The target is a Clan AA aspartic protease, or possibly one domain of it: MASPTTVVTPVYPYLEVEFTIGAFRSPTVLAYIDTGFDGYLIVPAAQTAILGPPQFSAPWELGDGSVVQAQEYRGSVYVSGLAVTIPARITLLGDEYLLGRGIVDRLRVTFDHGQRLLVEP

The starting nanobody, numbered sequentially along the chain: EVQLLESGGGLVQPGGSLRLSCAASGRVDDSFNIAWFRQAPGKERELVSEIKSSGKIVYADSVKGRFTISRDNSKNTLYLQMNSLKPEDTAVYYCNAELISYVEIDDYWGQGTLVTVSS

A model of the two together, with the target as the first chain:
Amino acid sequence: MASPTTVVTPVYPYLEVEFTIGAFRSPTVLAYIDTGFDGYLIVPAAQTAILGPPQFSAPWELGDGSVVQAQEYRGSVYVSGLAVTIPARITLLGDEYLLGRGIVDRLRVTFDHGQRLLVEP
Amino acid sequence: EVQLLESGGGLVQPGGSLRLSCAASGRVDDSFNIAWFRQAPGKERELVSEIKSSGKIVYADSVKGRFTISRDNSKNTLYLQMNSLKPEDTAVYYCNAELISYVEIDDYWGQGTLVTVSS
């Protein structure tokens, strides 16, 4: 029996994750927690060349209200330090890694005074 | 197990209308994301419209204002009303039901129904 694991992020408000699409496994990346994003994981669009053909494209609204088509994959997200793997839609968009409520809502997350995140399964 | 069957495709003139139906042979409840996709020859499959499990409805920009997605839970059926059809809407249309659970993704596709918009 193991005690509950709590992870403290190295950079507020980011979380270290790895993602898997088919046979591809990412290195550990820092993903910004965005509770305003109701999806799962956004990955920088530059990763398209590594990931192979997408399962489909879908419209995504950007912060300025414009709409773009983005490539999407089905895969999973592994939360480093928690041994938690979450099935996910993974969207290639923009130039940053973002985690949405599809991942965050599977976890207990404490935003502590703008200085750290405490994350538990 | 879920099986999906599309119907309602056909040949229509520009400006015309069609209503696509997707009958599910298993239980597809509100926990599923349900959607219409389309694929034209030589192009990748694209999302046309989706009703997310949250109840949120999404449309591709190219169909917004012309197409309406709906469902009838009593008949276990998903619909796509397509108005003001254009030649660029020509494609095979696919019904999709997706359940992203805590442990797995269940993903079901129909065989597709062809829509041709041609003068």
């Amino acid at each position: 029996m193991a005690s509950p694991t709590t992870v403290v992020t190295p950079v507020y408000p980011y979380l270290e994750v790895e993602f898997t699409i088919g046979a591809f496994r990412s290195p550990t990346v820092l993903a910004y927690i965005d509770t305003g994003f109701d999806g799962y994981l956004i990955v920088p669009a530059a990763q398209t060349a590594i990931l192979g053909p997408p399962q489909f494209s879908a419209p995504w609204e950007l912060g300025d209200g414009s709409v773009v088509q983005a490539q999407e994959y089905r895969g999973s997200v592994y939360v480093s330090g928690l041994a938690v793997t979450i099935p996910a839609r993974i969207t290639l968009l923009g130039d940053e890694y973002l985690l949405g409520r599809g991942i965050v809502d599977r976890l207990r997350v404490t935003f502590d005074h703008g200085q750290r995140l405490l994350v538990e399964p | 197990e879920v099986q999906l069957l599309e119907s309602g495709g056909g040949l229509v003139q520009p400006g015309g209308s069609l209503r696509l139906s997707c009958a599910a042979s298993g239980r597809v409840d509100d926990s599923f994301n349900i959607a219409w996709f389309r694929q034209a020859p030589g192009k990748e499959r694209e999302l046309v419209s989706e009703i997310k499990s949250s109840g949120k409805i999404v449309y591709a920009d190219s169909v917004k204002g012309r197409f309406t997605i709906s469902r009838d839970n009593s008949k276990n059926t998903l619909y796509l009303q397509m108005n003001s059809l254009k030649p660029e809407d020509t494609a095979v249309y696919y019904c999709n039901a997706e359940l992203i659970s805590y442990v797995e993704i269940d993903d079901y596709w129909g065989q597709g129904t062809l829509v041709t918009v041609s003068s």

All structures and changes in binding described here are computed predictions, not laboratory measurements.

The first variant combines S53K and K56R in the binder's CDR2 with I105M in CDR3, and computed binding goes down. Neither it nor the starting design is placed reliably on the target, so no contacts explain the drop. The start remains the running best.

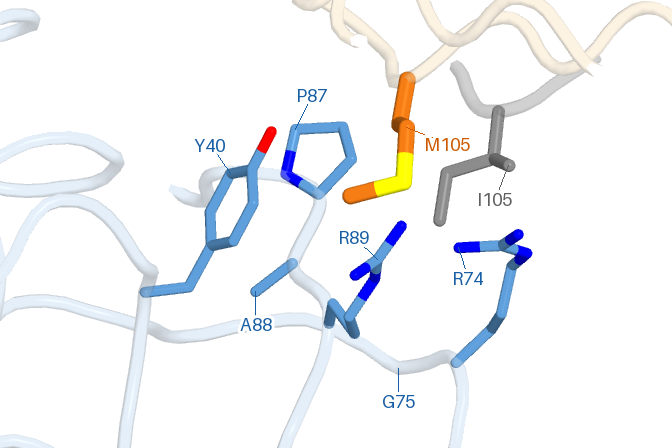
I105M near target Tyr40, Arg74, Pro87 and Arg89, with the old side chain gray, the new one orange and target residues blue. The close-ups each come from a single predicted structure, whose polar contacts are dashed; a bond that most other predictions lack is treated as absent in the text.

Pairing I100M with I105V in CDR3 also lowers computed binding. Both mutations keep a hydrophobic side chain, but the model still finds no dependable binding mode, and their effects cannot be separated.

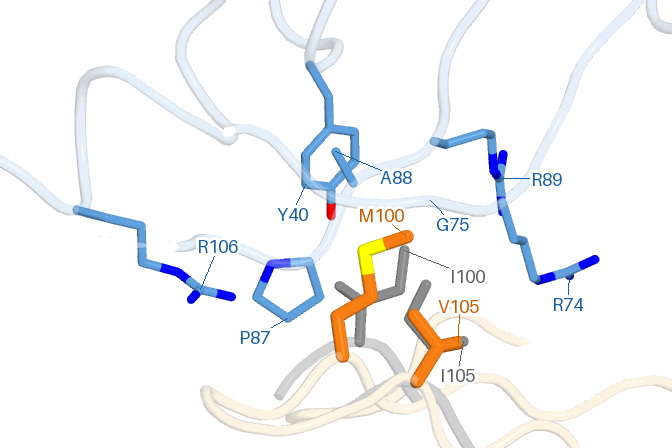
I100M and I105V with target Tyr40, Arg74, Pro87, Arg89 and Arg106.

With S101G, computed binding goes up. The nanobody now settles into a defined position, where the backbone of its Gly101 hydrogen-bonds to Arg106 on a target helix. Glycine has no side chain and can adopt backbone angles that other residues disfavor, which may let CDR3 approach more closely. This variant becomes the running best.

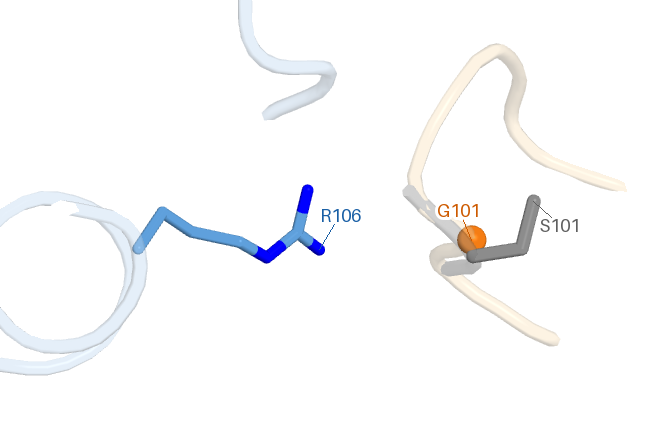
S101G beside target Arg106.

I105V on its own sends computed binding down. The binder's Ile105 rests against Arg74 and Pro87 on the target's strands, whereas with valine the placement becomes uncertain again. Losing a single carbon may remove packing that this arrangement depends on, and isoleucine stays.

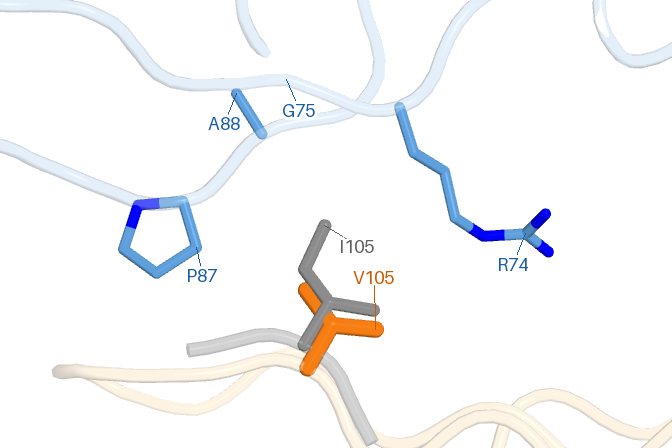
I105V near target Arg74, Gly75, Pro87 and Ala88.

Computed binding falls sharply with E98K. In the running best, Glu98 of CDR3 forms salt bridges with target Arg74 and Arg89, and the lysine variant has no reliable placement. The likely cause is charge reversal, which turns attraction to these arginines into repulsion.

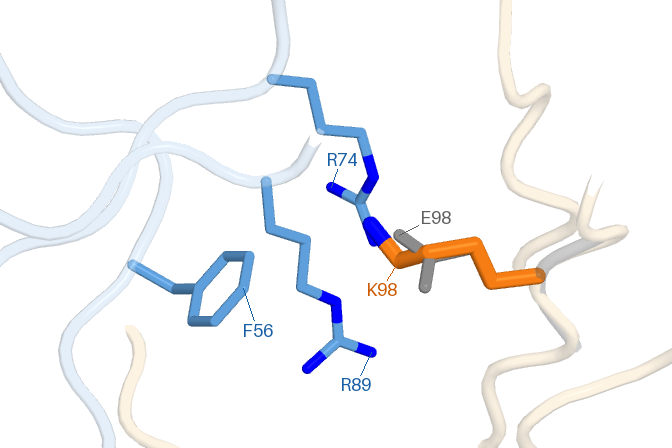
E98K laid onto the earlier design's pose, with target Phe56, Arg74 and Arg89.

I100F brings a large rise in computed binding. The binder's Ile100 lay against target Tyr40 and Pro87. The nanobody now shifts, and Phe100 nestles between the target's Asp38, Gly39 and Tyr40 loop and its helical Arg101 and Gly102. A flat ring plausibly suits this site, since glycines leave backbone exposed and tyrosine offers an aromatic neighbor.

The shift also brings binder Lys52 against target Asp38, while binder Glu98 and the Gly101 backbone gain hydrogen bonds to target Tyr40. In exchange, binder Glu50 and Glu98 lose their salt bridges to target Arg89 and Arg74, respectively, and binder Asp61 leaves target Val67. Phe100 joins Gly101 in the running best.

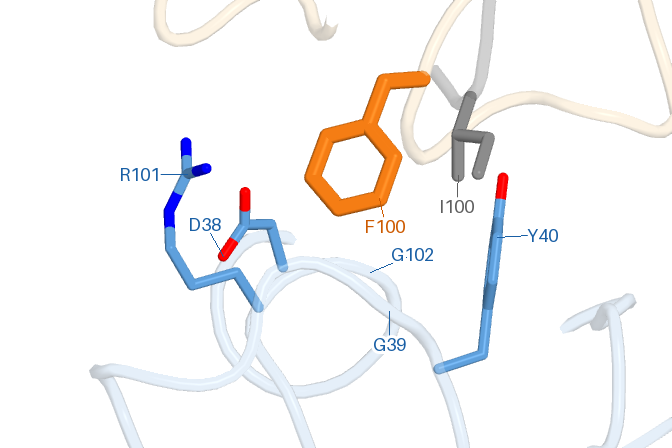
I100F, with the old binder laid onto the new pose, among target Asp38, Gly39, Tyr40, Arg101 and Gly102.

Together, Y59Q, V103I and I105E raise computed binding. At the end of CDR2, Gln59 keeps the tyrosine's faint contact with target Pro59 and also brushes Val67, which binder Asp61 meets again. In CDR3, Ile103 covers target Tyr40, Arg74, Pro87 and Ala88 as valine did, and extends to Arg89. Binder position 105 has no persistent partner here as either isoleucine or glutamate. No mutation can be credited individually, and all three are carried forward.

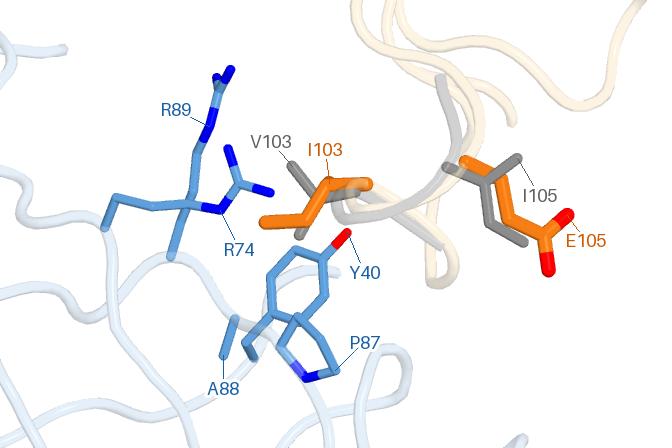
V103I and I105E with target Tyr40, Arg74, Pro87, Ala88 and Arg89.

F100D with G101I drives computed binding far down. The model can no longer place the nanobody with assurance. Aspartate removes the ring from its site and puts a negative charge where it may face target Asp38, while isoleucine adds bulk where the binder's backbone bonded to target Tyr40 and Arg106. Either could account for the loss.

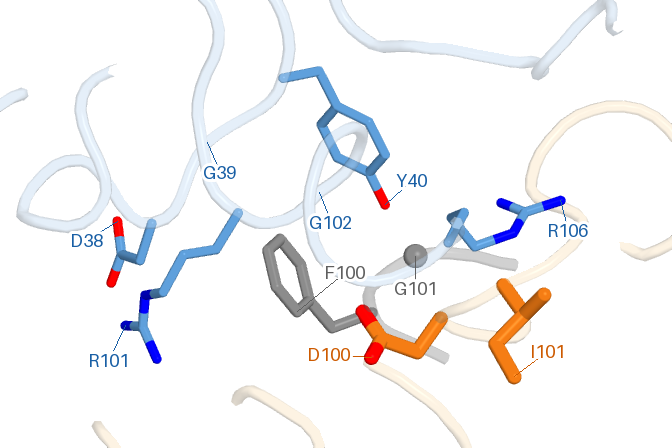
F100D and G101I among target Asp38, Gly39, Tyr40, Arg101, Gly102 and Arg106.

A steep drop in computed binding also follows L99Q, G101M and I103D, again leaving no defined binding mode. The binder's Leu99 only grazed target Tyr40, so the other two mutations are likelier causes. Methionine may crowd the backbone contacts of Gly101, and aspartate replaces the hydrophobic surface that Ile103 laid across target Tyr40 and Pro87.

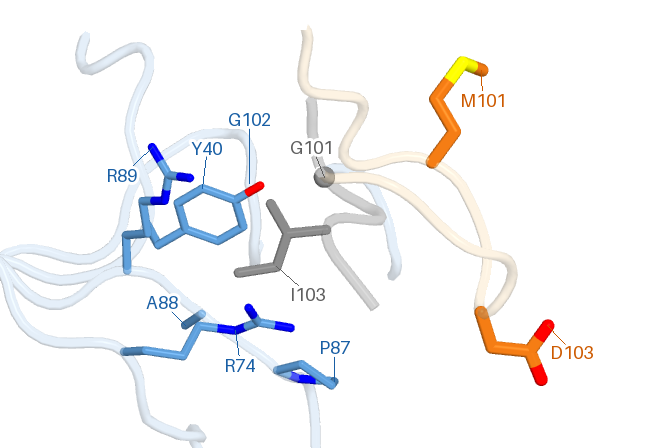
I103D and G101M laid onto the earlier design's pose, with target Tyr40, Arg74, Pro87, Arg89 and Gly102.

Y102D takes computed binding down. The binder's Tyr102 leans on target Arg106, whereas aspartate makes only glancing contact with Arg106 and Tyr40, and the salt bridge from binder Glu104 to Arg106 disappears. An acid might seem a natural partner for arginine, but the ring's broad surface apparently serves better here, and tyrosine is retained.

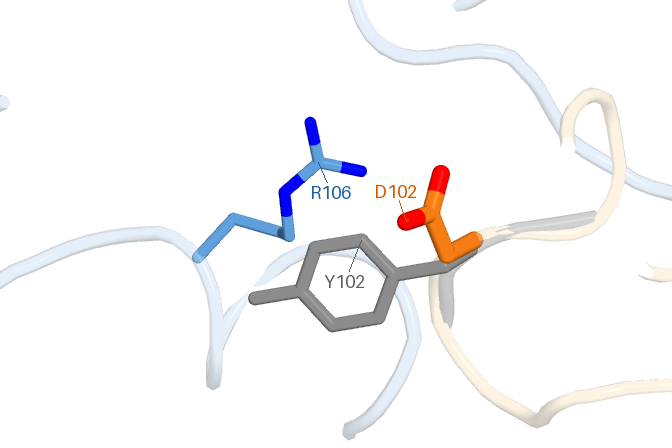
Y102D beside target Arg106.

Under I103W, computed binding declines. Tryptophan gives up the isoleucine's whole patch around target Tyr40, Arg74 and Pro87 and merely skims Arg106, suggesting that it is too large for the site. Binder Lys52 gains a salt bridge to target Asp38, Glu98 presses on Tyr40 and the Tyr102 backbone bonds to Arg106. These gains do not appear to compensate, especially as binder Glu104 loses Arg106 and Asp61 loses Val67.

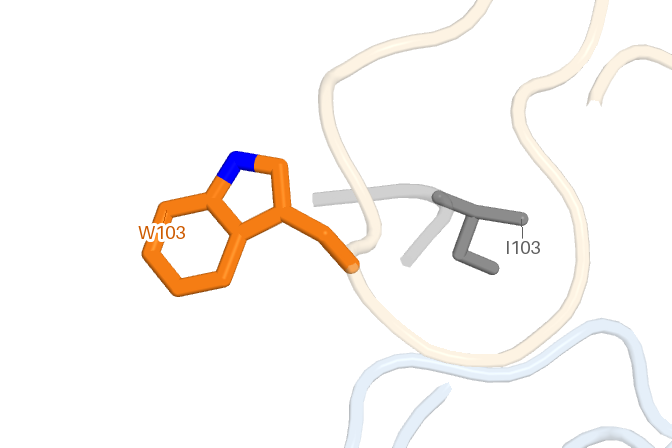
I103W, with the old binder laid onto the new pose and no target residue close enough to be drawn.

G101L alone cuts computed binding severely. The leucine finds target Asp105, but the glycine's backbone hydrogen bonds to target Tyr40 and Arg106 vanish, and the neighboring Phe100 loses target Gly39. A side chain here seems to push the loop away from the target, disturbing the ring's fit as well.

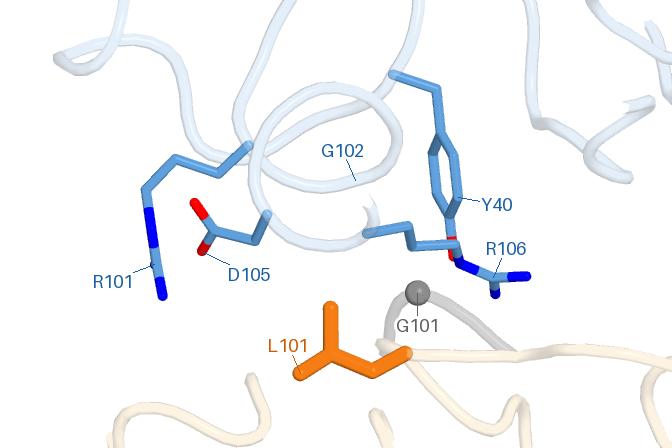
G101L with target Tyr40, Arg101, Gly102, Asp105 and Arg106.

E98D preserves the charge, yet computed binding goes down. The binder's Asp98 keeps the salt bridge to target Arg89 but loses the hydrogen bond to Tyr40, probably because it is one methylene shorter. Binder Glu104 trades its salt bridge with target Arg106 for a backbone hydrogen bond to Arg74, and Asp61 parts from target Val67. Reach thus appears to matter as well as charge, and glutamate stays.

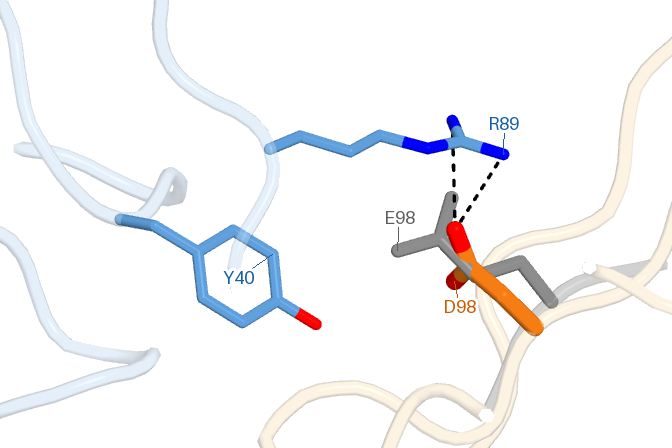
E98D with target Tyr40 and Arg89.

L99K leaves computed binding essentially level. Leucine and lysine alike make only marginal contact with target Tyr40, suggesting that this CDR3 side chain contributes little to the interface. The running best keeps its leucine.

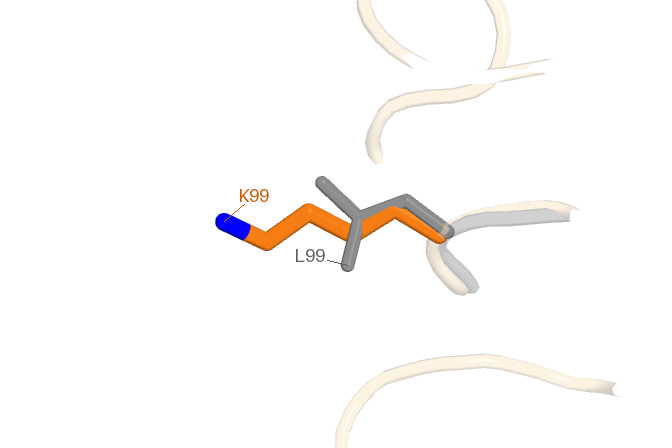
L99K, with no target residue close enough to be drawn.

When S54E, V58T and G101A are combined, computed binding plunges and the placement becomes unreliable. In CDR2, Ser54 lightly touched target Asp38, which glutamate could repel, and Val58 lay against target Pro59, where threonine offers a more polar surface. Alanine may disturb the backbone bonds of Gly101, but this variant cannot show whether a methyl group alone is too much.

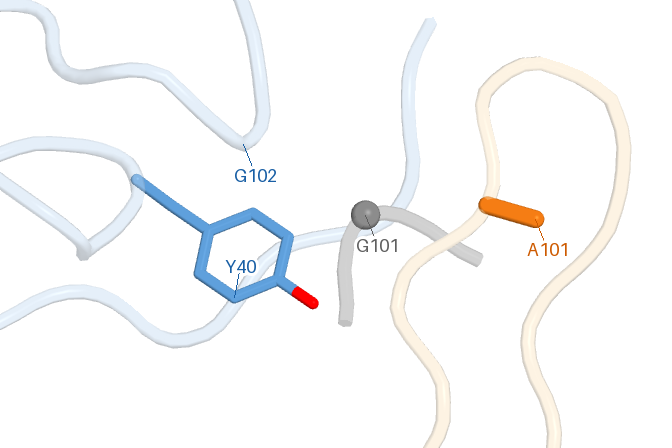
G101A laid onto the earlier design's pose, with target Tyr40 and Gly102.

Computed binding climbs with L99R and I103T. The binder's Arg99 hydrogen-bonds through its backbone to target Tyr40, which leucine only grazed. Thr103 gives up the isoleucine's broad packing and just skirts target Thr85, Ile86 and Pro87. Elsewhere, binder Glu44 and Asn96 gain hydrogen bonds to target Gln71 and Arg89, respectively, and Glu98 settles against Tyr40. Binder Val58, Asp61 and Glu104 lose their contacts with target Pro59, Val67 and Pro87.

The benefit may come from an overall reseating of the nanobody, and neither mutation is isolated. Extensive packing at binder position 103 is evidently dispensable in this setting. Both mutations enter the running best.

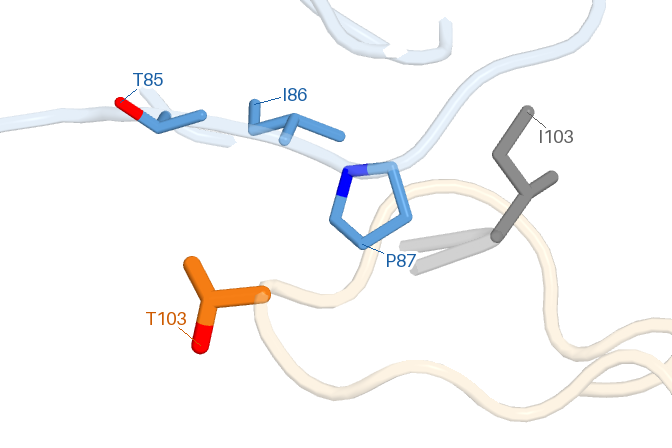
I103T, with the old binder laid onto the new pose, near target Thr85, Ile86 and Pro87.

G101Y makes computed binding drop steeply. Where the glycine's backbone bonded to target Tyr40 and Arg106, the tyrosine variant yields no trustworthy arrangement at all. As with leucine, the probable explanation is a lack of room for a side chain.

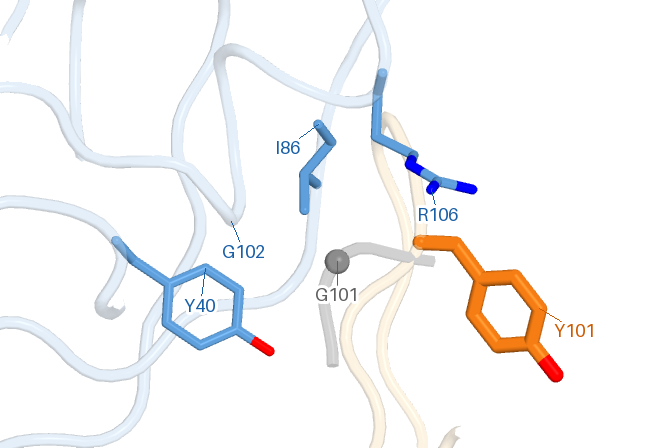
G101Y laid onto the earlier design's pose, with target Tyr40, Ile86, Gly102 and Arg106.

With F100N, computed binding goes far down. Asparagine hydrogen-bonds to target Tyr40 and still touches Gly102, but loses the ring's contacts with target Asp38, Gly39 and Arg101. The backbone bonds from binder Arg99 and Gly101 to Tyr40 break too, as does the Glu98 salt bridge to target Arg74, which the running best had regained. The ring therefore seems to hold its neighbors in position.

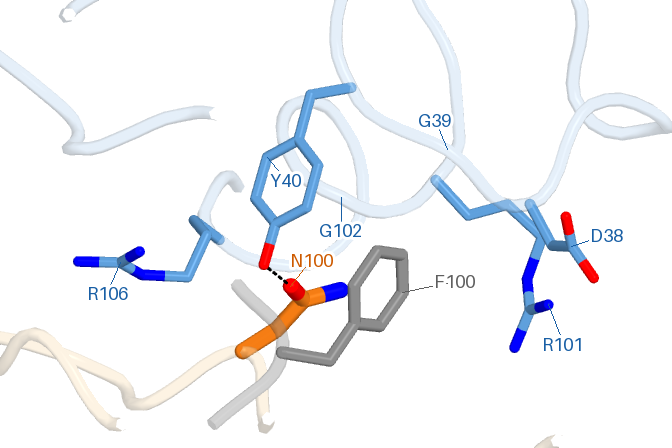
F100N among target Asp38, Gly39, Tyr40, Arg101, Gly102 and Arg106.

The longer amide of F100Q likewise produces a large fall in computed binding. Glutamine hydrogen-bonds to target Tyr40 and lies against Tyr40 and Gly102, while binder Glu98, Arg99 and Gly101 suffer the same losses as with asparagine. Extra length does not help, which points to the ring's shape and nonpolar surface as the missing properties.

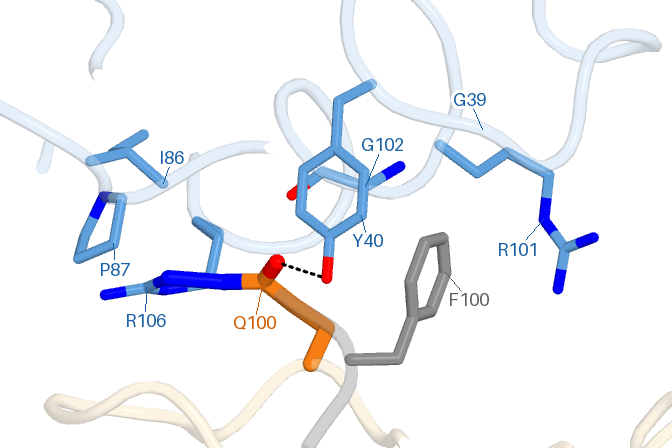
F100Q with target Gly39, Tyr40, Ile86, Pro87, Arg101, Gly102 and Arg106.

The best design overall is the L99R and I103T variant, which differs from the start by Y59Q, L99R, I100F, S101G, V103T and I105E. Its computed binding is far above that of the start, and its interface is predicted with confidence.

Its sequence is: EVQLLESGGGLVQPGGSLRLSCAASGRVDDSFNIAWFRQAPGKERELVSEIKSSGKIVQADSVKGRFTISRDNSKNTLYLQMNSLKPEDTAVYYCNAERFGYTEEDDYWGQGTLVTVSS

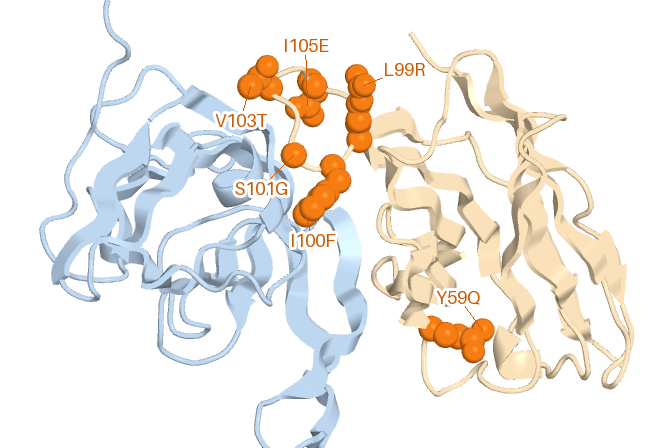
The whole final complex, with the target pale blue, the binder pale orange and side chains that differ from the start as orange spheres.

The predictions favor a binder whose CDR3 lies closely against the target's Tyr40 loop and the nearby helix. Position 100 is best served by phenylalanine, whose ring spans target Asp38, Gly39, Tyr40, Arg101 and Gly102. Position 101 favors glycine, with its backbone bonded to target Tyr40 and Arg106. The target's Arg74 and Arg89 call for acidic partners: binder Glu98 bridges both and also reaches Tyr40, Asp107 bridges both, and Glu105 now pairs with Arg74. Tyrosine is preferred to aspartate at binder position 102, while position 99 tolerates leucine, lysine or arginine, and position 103 accepts valine, isoleucine or threonine in the settings tried.

The modelled interface also rests on framework residues that were never mutated. Binder Phe37, Arg45 and Trp109 gather around target Phe56, the backbones of Arg45 and Leu47 pair with that of target Ser57, and Glu44 hydrogen-bonds to target Ser57 and Gln71. The predictions argue against a polar replacement for the binder's ring at 100, a side chain at 101, a positive charge or shorter acid at 98, and a residue as bulky as tryptophan at 103.